Researcher: The target is a DUF4180 domain-containing protein from Chloroflexota: MNYTLISTGNRSFLACSPDGPDSRVQSERDALDLVAACGENGTENLLLPAGCLNEDFFRLSTGLAGAILLKFSNYHIRCALVLSSEQAHRGRFAELVLEANRRNRELHFFTRSAEAERWLIDEGG

The starting nanobody, numbered sequentially along its chain, is: QLQLVESGGGLVQAGGSMRLSCAASRNTINMIVGWHRQAPGKQRELVAKINDGGTRYADSVKGRFTISRDNTKNTVYLQMNSLKVEDTAVYYCAALDYSTRDEYWGQGTQVTVSS

Predicted starting complex, target first:
Amino acid sequence: MNYTLISTGNRSFLACSPDGPDSRVQSERDALDLVAACGENGTENLLLPAGCLNEDFFRLSTGLAGAILLKFSNYHIRCALVLSSEQAHRGRFAELVLEANRRNRELHFFTRSAEAERWLIDEGG
Amino acid sequence: QLQLVESGGGLVQAGGSMRLSCAASRNTINMIVGWHRQAPGKQRELVAKINDGGTRYADSVKGRFTISRDNTKNTVYLQMNSLKVEDTAVYYCAALDYSTRDEYWGQGTQVTVSS
């Protein structure tokens, strides 16, 4: 998985991108790797496209989404996840998307990358 | 490979102060070090964290709690002032090493705030 630090003014975020078929986040260890990468780059903001997530993330019965997102929350990682429209409306996972977007200040799901990037650099505006 | 030992917990009256210490077995300069707490029946939550980039606090403790680090003693402190009954919890020290990506946890120390 590749990481790129994106800076705009005095704001920054770490942008993730896939780097081959086996570079997806699939464990708590992988979530901690992202937390550490953010810290090494001096940011707490993370852009995470669905292509960087193992498919088990979207199956709530696996517990993977809960495990990964709890680690981000425990370390105050402000995470924007960019999903396809199909993923955002998939069964029980859609309920997680709606609840997070309504109540969570450090986690938000998007279907458009430009909106996710604006959210990450927009502190309160 | 990193040991974290909490101390300083106990019983305190509401409105009082308490200082927790987290002694690390080696320096924590290239790490995130934080205090987390877990009240009965609640999920564990971050209270405060410190790294080279500064400090961050949960909203519920801002203005009352202060995290600090003494690198000469490999110790991270949590100064807790104006304590409330709602602050009653087991407090855990945790560290994430940026280099190795390993996470370390202490065993926790009980803080009980009585009215």

Modeller: All structures and outcomes here are computed, not measured.

Researcher: What do Leu96Phe, Arg101Phe and Asp102Glu do in the binder's CDR3?

Modeller: The design ranks far lower, so the start remains the parent. There, Leu96 and Arg101 lie against target Ala36 and its neighbours, while Arg101 and Asp102 form salt bridges with target Glu40 and Arg29, respectively. The variant cannot be placed reliably, and no single mutation can be blamed.

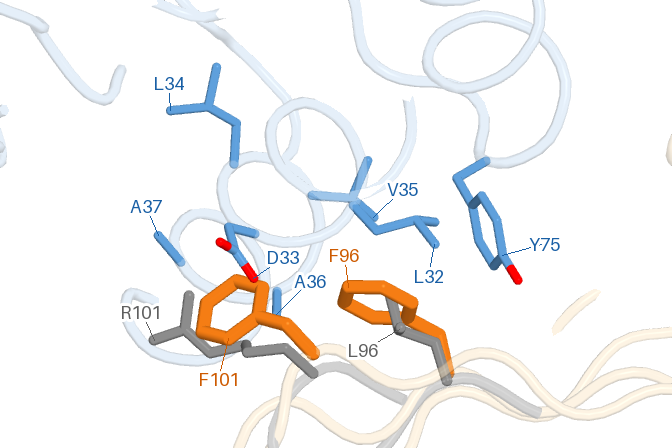
Arg101Phe and Leu96Phe overlaid on the parent's pose near target Asp33, Ala36 and Tyr75, with old side chains gray, new ones orange and target residues blue. Throughout, dashed lines are the polar contacts of just the one model drawn; the text follows the consensus of the predictions, so the two can differ.

Researcher: What about Arg56Lys and Ala58Tyr in CDR2?

Modeller: This design ranks higher and becomes the parent. Lys56 keeps the salt bridge to target Glu44. Ala58 has no lasting contact, whereas Tyr58 hydrogen-bonds to that glutamate and rests against it and target His76. A ring with a polar tip plausibly suits this patch, though both mutations arrive together.

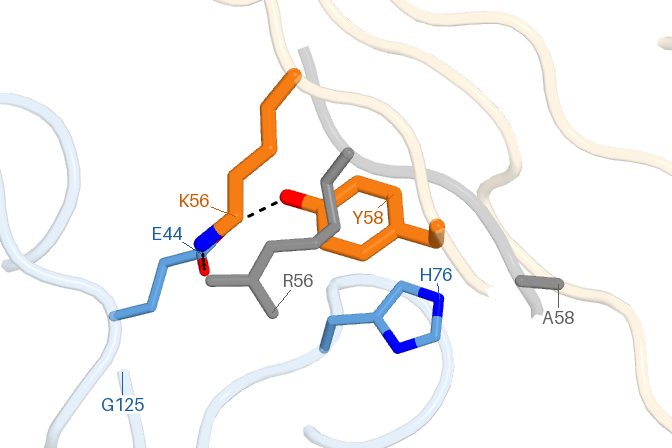
Arg56Lys and Ala58Tyr beside target Glu44 and His76.

Researcher: And Leu96Phe alone?

Modeller: Predicted binding is weaker. The ring adds target Leu32 and Tyr75 to leucine's contacts with Val35 and Ala36, but binder Tyr58 and framework Leu46 lose hydrogen bonds. The extra bulk may shift the nanobody at a cost elsewhere.

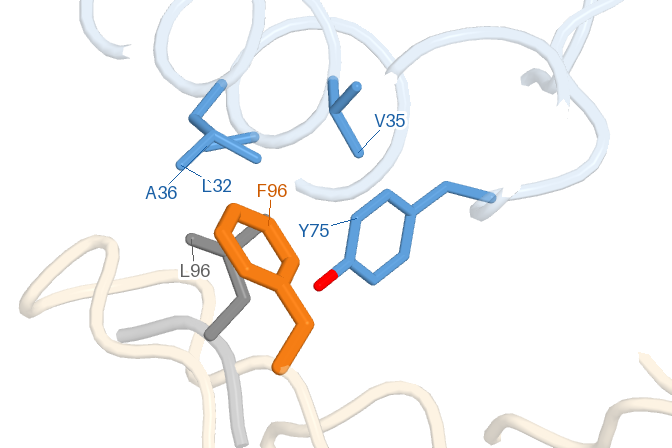
Leu96Phe among target Leu32, Val35, Ala36 and Tyr75.

Researcher: How does Tyr58Lys fare?

Modeller: It underperforms in silico. Although its charge complements target Glu44, lysine finds no stable partner, and tyrosine's hydrogen bond and packing disappear. Opposite charge apparently cannot replace a well-placed ring.

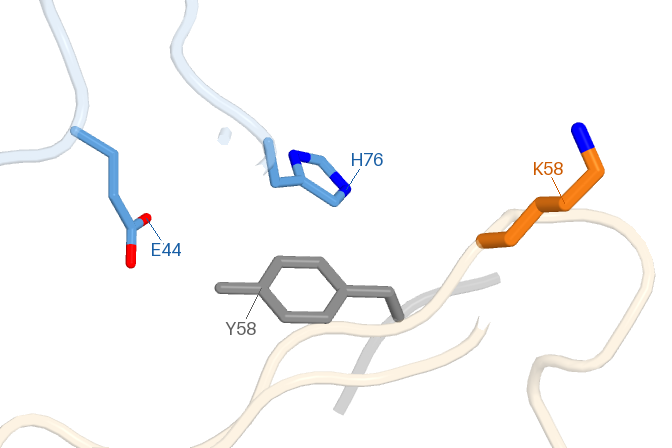
Tyr58Lys near target Glu44 and His76.

Researcher: What if Lys49Asn in CDR2 joins Ser99Tyr and Glu103Phe in CDR3?

Modeller: That is predicted to be severely damaging, with no dependable binding arrangement. In the parent, Ser99 has no regular partner, but Lys49 pairs with target Glu44, and Glu103 pairs with target Lys71 and hydrogen-bonds to Tyr75. Removing those binder charges is a plausible cause.

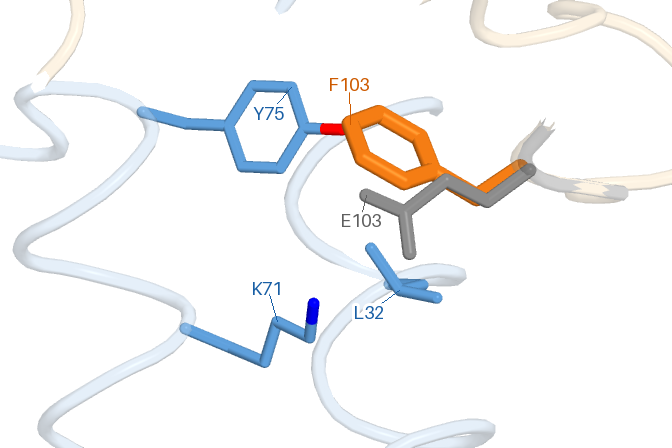
Glu103Phe overlaid on the parent's pose beside target Leu32, Lys71 and Tyr75.

Researcher: How about Ile32Tyr in CDR1 with Arg101Tyr?

Modeller: The pair ranks much lower. In the parent, Ile32 only grazes target Gly39, and Arg101 lies along target Asp33 and Ala36. Where the tyrosines sit is uncertain, so either could be responsible.

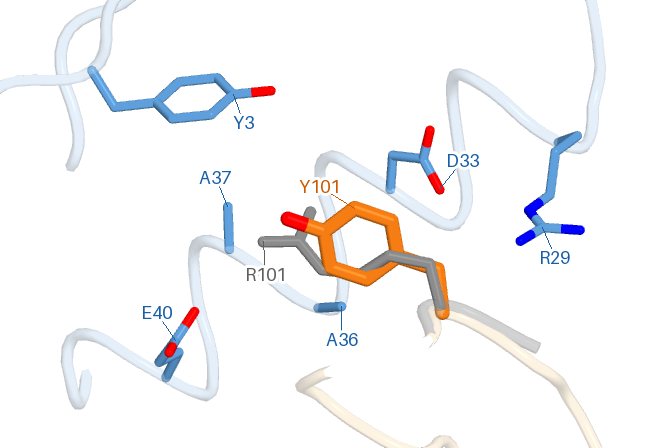
Arg101Tyr with target Arg29, Asp33, Ala36 and Glu40.

Researcher: And Arg101Tyr with Tyr58Gln?

Modeller: Predicted binding is far weaker, and the complex is again uncertain. The binder gives up both the ring against target Glu44 and His76 and the arginine beside target Asp33. That acidic neighbourhood may prefer arginine, but its replacement is not isolated here.

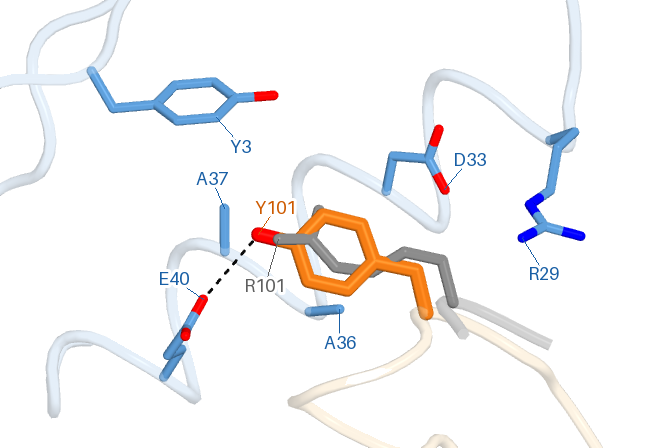
Arg101Tyr near target Asp33, Ala36, Ala37 and Glu40.

Researcher: What does Ile32Leu do in CDR1?

Modeller: It outperforms the parent by a wide margin in silico and is carried forward. Where isoleucine just brushes target Gly39, leucine settles against target Tyr75. The two are the same size, so moving the branch point outward probably improves the fit to that ring.

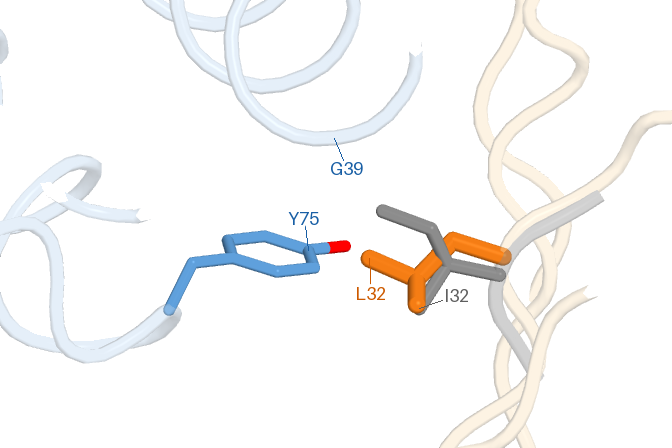
Ile32Leu with target Gly39 and Tyr75.

Researcher: And Tyr98Trp in CDR3?

Modeller: It is predicted to be very harmful. Both rings touch target Ala36, Gly39 and Glu40, so the contacts do not explain the drop. The larger indole may fit this helix surface less well.

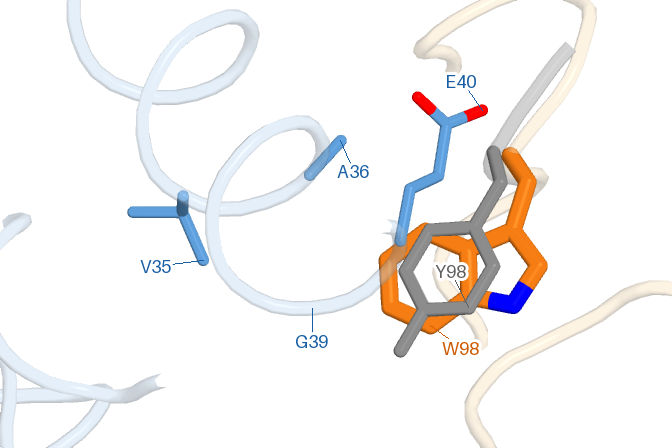
Tyr98Trp against target Ala36, Gly39 and Glu40.

Researcher: What comes of Gly53Tyr in CDR2 with Leu96Ile and Asp102Tyr?

Modeller: The combination is predicted to be advantageous and becomes the parent. Unlike glycine, Tyr53 covers target Glu40, Asn41 and Gly42 and hydrogen-bonds to the Glu40 backbone. Ile96 trades target Val35 for Tyr75, and Tyr102 replaces the salt bridge to target Arg29 with packing. Binder Tyr98 also gains a hydrogen bond to the target's Gly39 backbone. The credit belongs to the set.

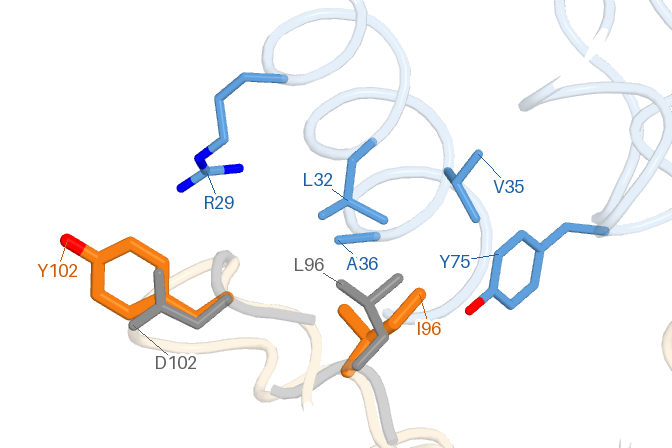
Leu96Ile and Asp102Tyr with target Arg29, Leu32, Ala36 and Tyr75.

Researcher: What about Arg101His and Glu103Arg?

Modeller: The design ranks far lower and has no trustworthy pose. The parent's Arg101 and Glu103 form salt bridges with target Glu40 and Lys71. Histidine is shorter and mostly neutral, while arginine at 103 would face another positive charge, so both pairings probably fail.

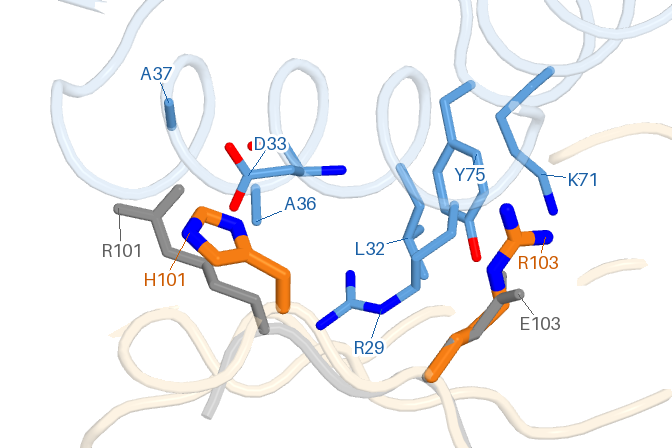
Arg101His and Glu103Arg overlaid on the parent's pose near target Asp33, Ala36, Lys71 and Tyr75.

Researcher: How do Ile96Leu and Tyr102Phe fare?

Modeller: Together they underperform in silico. Phe102 still leans on target Arg29, but position 96 exchanges target Leu32 and Tyr75 for Val35, and binder Leu46 and Tyr98 lose hydrogen bonds to the target backbone. Either isoleucine's shape or tyrosine's hydroxyl could matter.

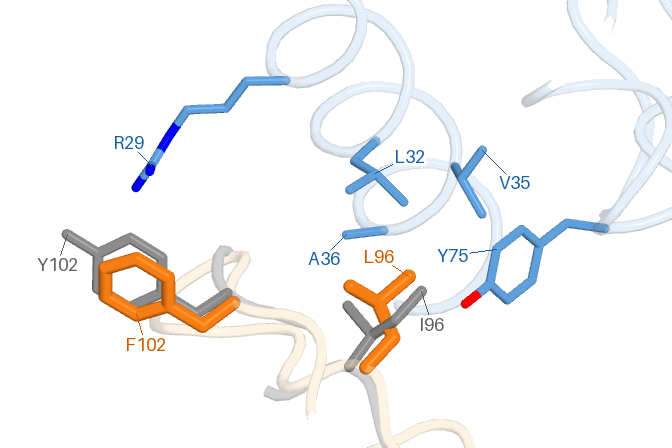
Ile96Leu and Tyr102Phe with target Arg29, Leu32, Val35 and Tyr75.

Researcher: And Tyr58Ala with Tyr102Glu?

Modeller: Predicted binding is much weaker. Glu102 restores a salt bridge to target Arg29, but Ala58 loses hold of target Glu44 and His76, and binder Lys56 loses its salt bridge. The new charge pair seems unable to offset a loosened CDR2.

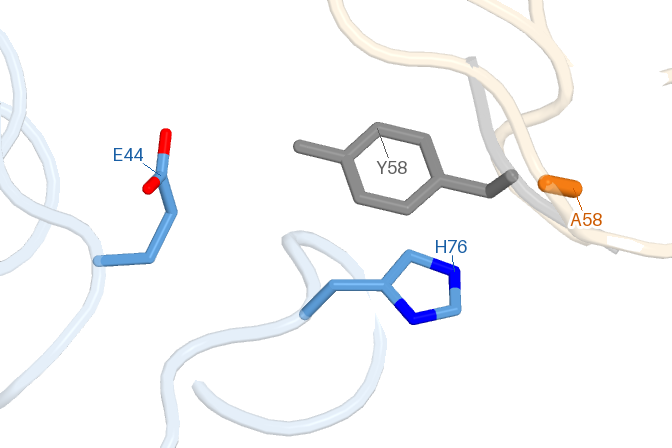
Tyr58Ala beside target Glu44 and His76.

Researcher: What happens with Tyr53Phe and Glu103Gln?

Modeller: They are predicted to be highly damaging, leaving the nanobody's placement unresolved. Both roughly preserve shape, but they remove the hydroxyl that can bond to the target's Glu40 backbone and the charge that pairs with target Lys71. Shape alone appears insufficient at one or both positions.

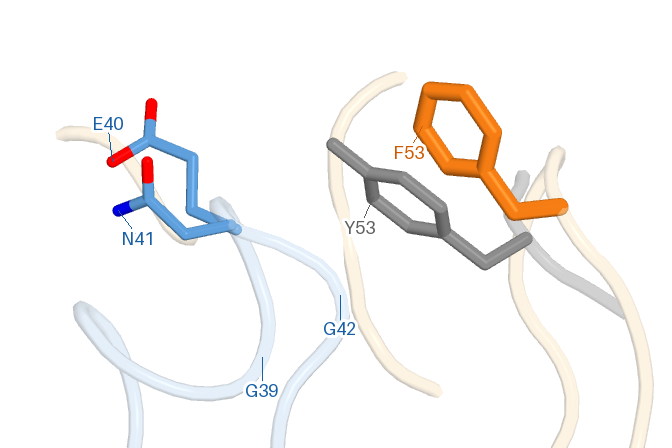
Tyr53Phe overlaid on the parent's pose near target Glu40, Asn41 and Gly42.

Researcher: What about Leu32Ile, Tyr58Ala and Ile96Leu in the binder?

Modeller: These reversions rank far below the parent. Ile32 and Leu96 both still reach target Tyr75, but Ala58 loses target Glu44 and scarcely meets His76. Framework Leu46 also loses its backbone hydrogen bonds to target Asn74 and His76, suggesting that this edge of the interface slips.

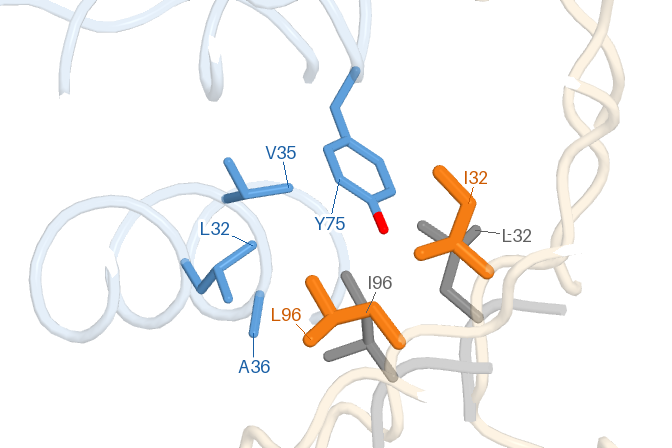
Binder Ile96Leu and Leu32Ile with target Leu32, Val35, Ala36 and Tyr75.

Researcher: And Tyr53Arg with Tyr58Ala and Ile96Leu?

Modeller: The design underperforms heavily in silico. Arg53 keeps the hydrogen bond to the target's Glu40 backbone but packs only against Gly42. Ala58 has no lasting partner, and Leu96 loses target Tyr75. Reduced packing at several sites may add up.

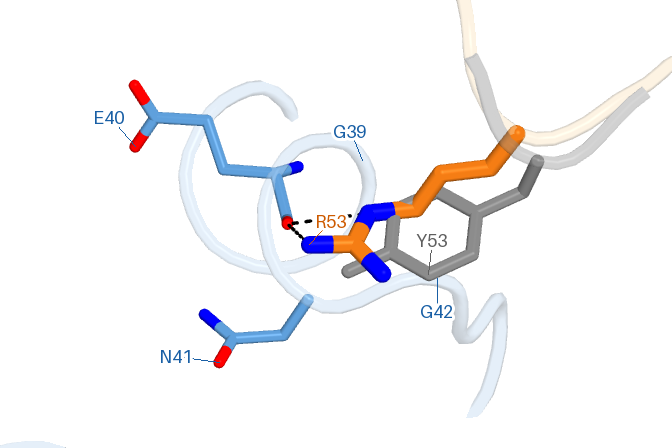
Tyr53Arg beside target Glu40, Asn41 and Gly42.

Researcher: How does Tyr53Phe do with Tyr58Ala?

Modeller: This pair is predicted to be very harmful. Phe53 stays against target Asn41 and Gly42 but loses Glu40, while Ala58 only skims target His76. Every design carrying Tyr58Ala falls sharply and loses the backbone bond between binder Leu46 and target Asn74, which implicates that mutation, although it never appears alone.

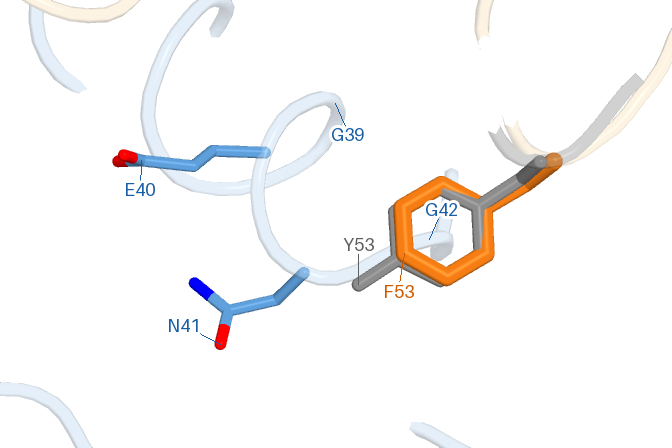
Tyr53Phe with target Gly39, Glu40, Asn41 and Gly42.

Researcher: What about Tyr98Phe and Glu103Asp?

Modeller: Predicted binding is weaker. Phe98 keeps its packing but cannot hydrogen-bond to target Gly39. Asp103 still touches target Leu32 but loses Lys71 and Tyr75, presumably because it is too short. The binder's own Leu32 also parts from target Tyr75.

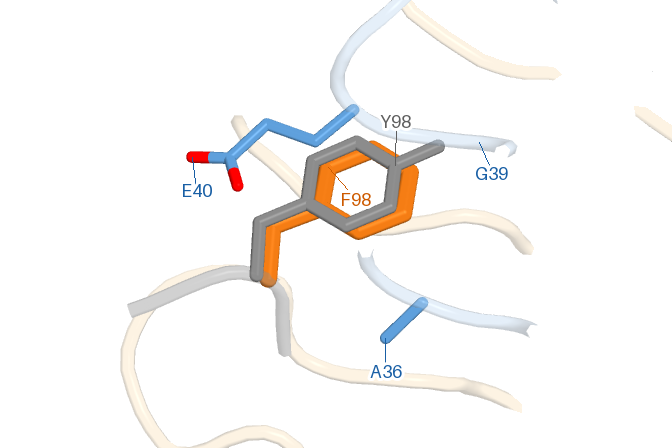
Tyr98Phe against target Ala36, Gly39 and Glu40.

Researcher: Which design is best overall?

Modeller: The one carrying Ile32Leu, Gly53Tyr, Arg56Lys, Ala58Tyr, Leu96Ile and Asp102Tyr ranks far above the start and has a confidently predicted interface: QLQLVESGGGLVQAGGSMRLSCAASRNTINMLVGWHRQAPGKQRELVAKINDYGTKYYDSVKGRFTISRDNTKNTVYLQMNSLKVEDTAVYYCAAIDYSTRYEYWGQGTQVTVSS

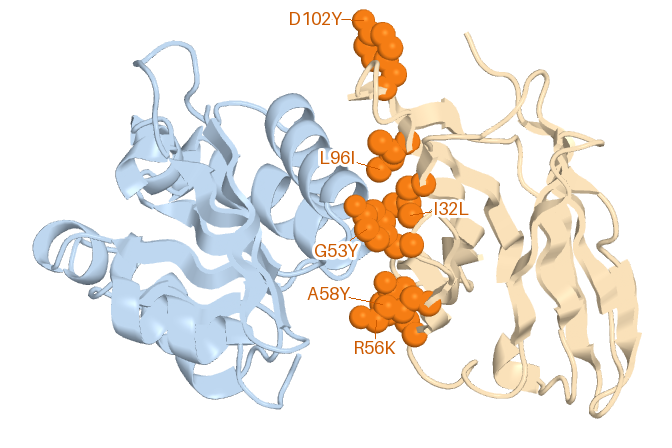
The final complex, with the target pale blue, the binder pale orange and side chains that differ from the start as orange spheres.

Researcher: What does this target want from a binder?

Modeller: The predictions favor medium-sized aliphatic side chains around target Tyr75: leucine at binder position 32 and, less certainly, isoleucine at 96, alongside framework His36 and Leu46. They favor tyrosines at 53, 58 and 98, which combine packing with hydrogen bonds to the target's Glu40 backbone, Glu44 and Gly39 backbone, respectively. Tyrosine at 102 lies against target Arg29, though its separate value is unknown.

They also favor complementary charges with enough reach: binder Lys49 and Lys56 for target Glu44, Arg101 for target Glu40, and Glu103 for target Lys71. Every design replacing Arg101 or Glu103 ranks lower, though always with other mutations present. The predictions argue against shrinking Tyr58 or stripping the tyrosines' hydroxyls, and most directly against phenylalanine at 96, lysine at 58 and tryptophan at 98.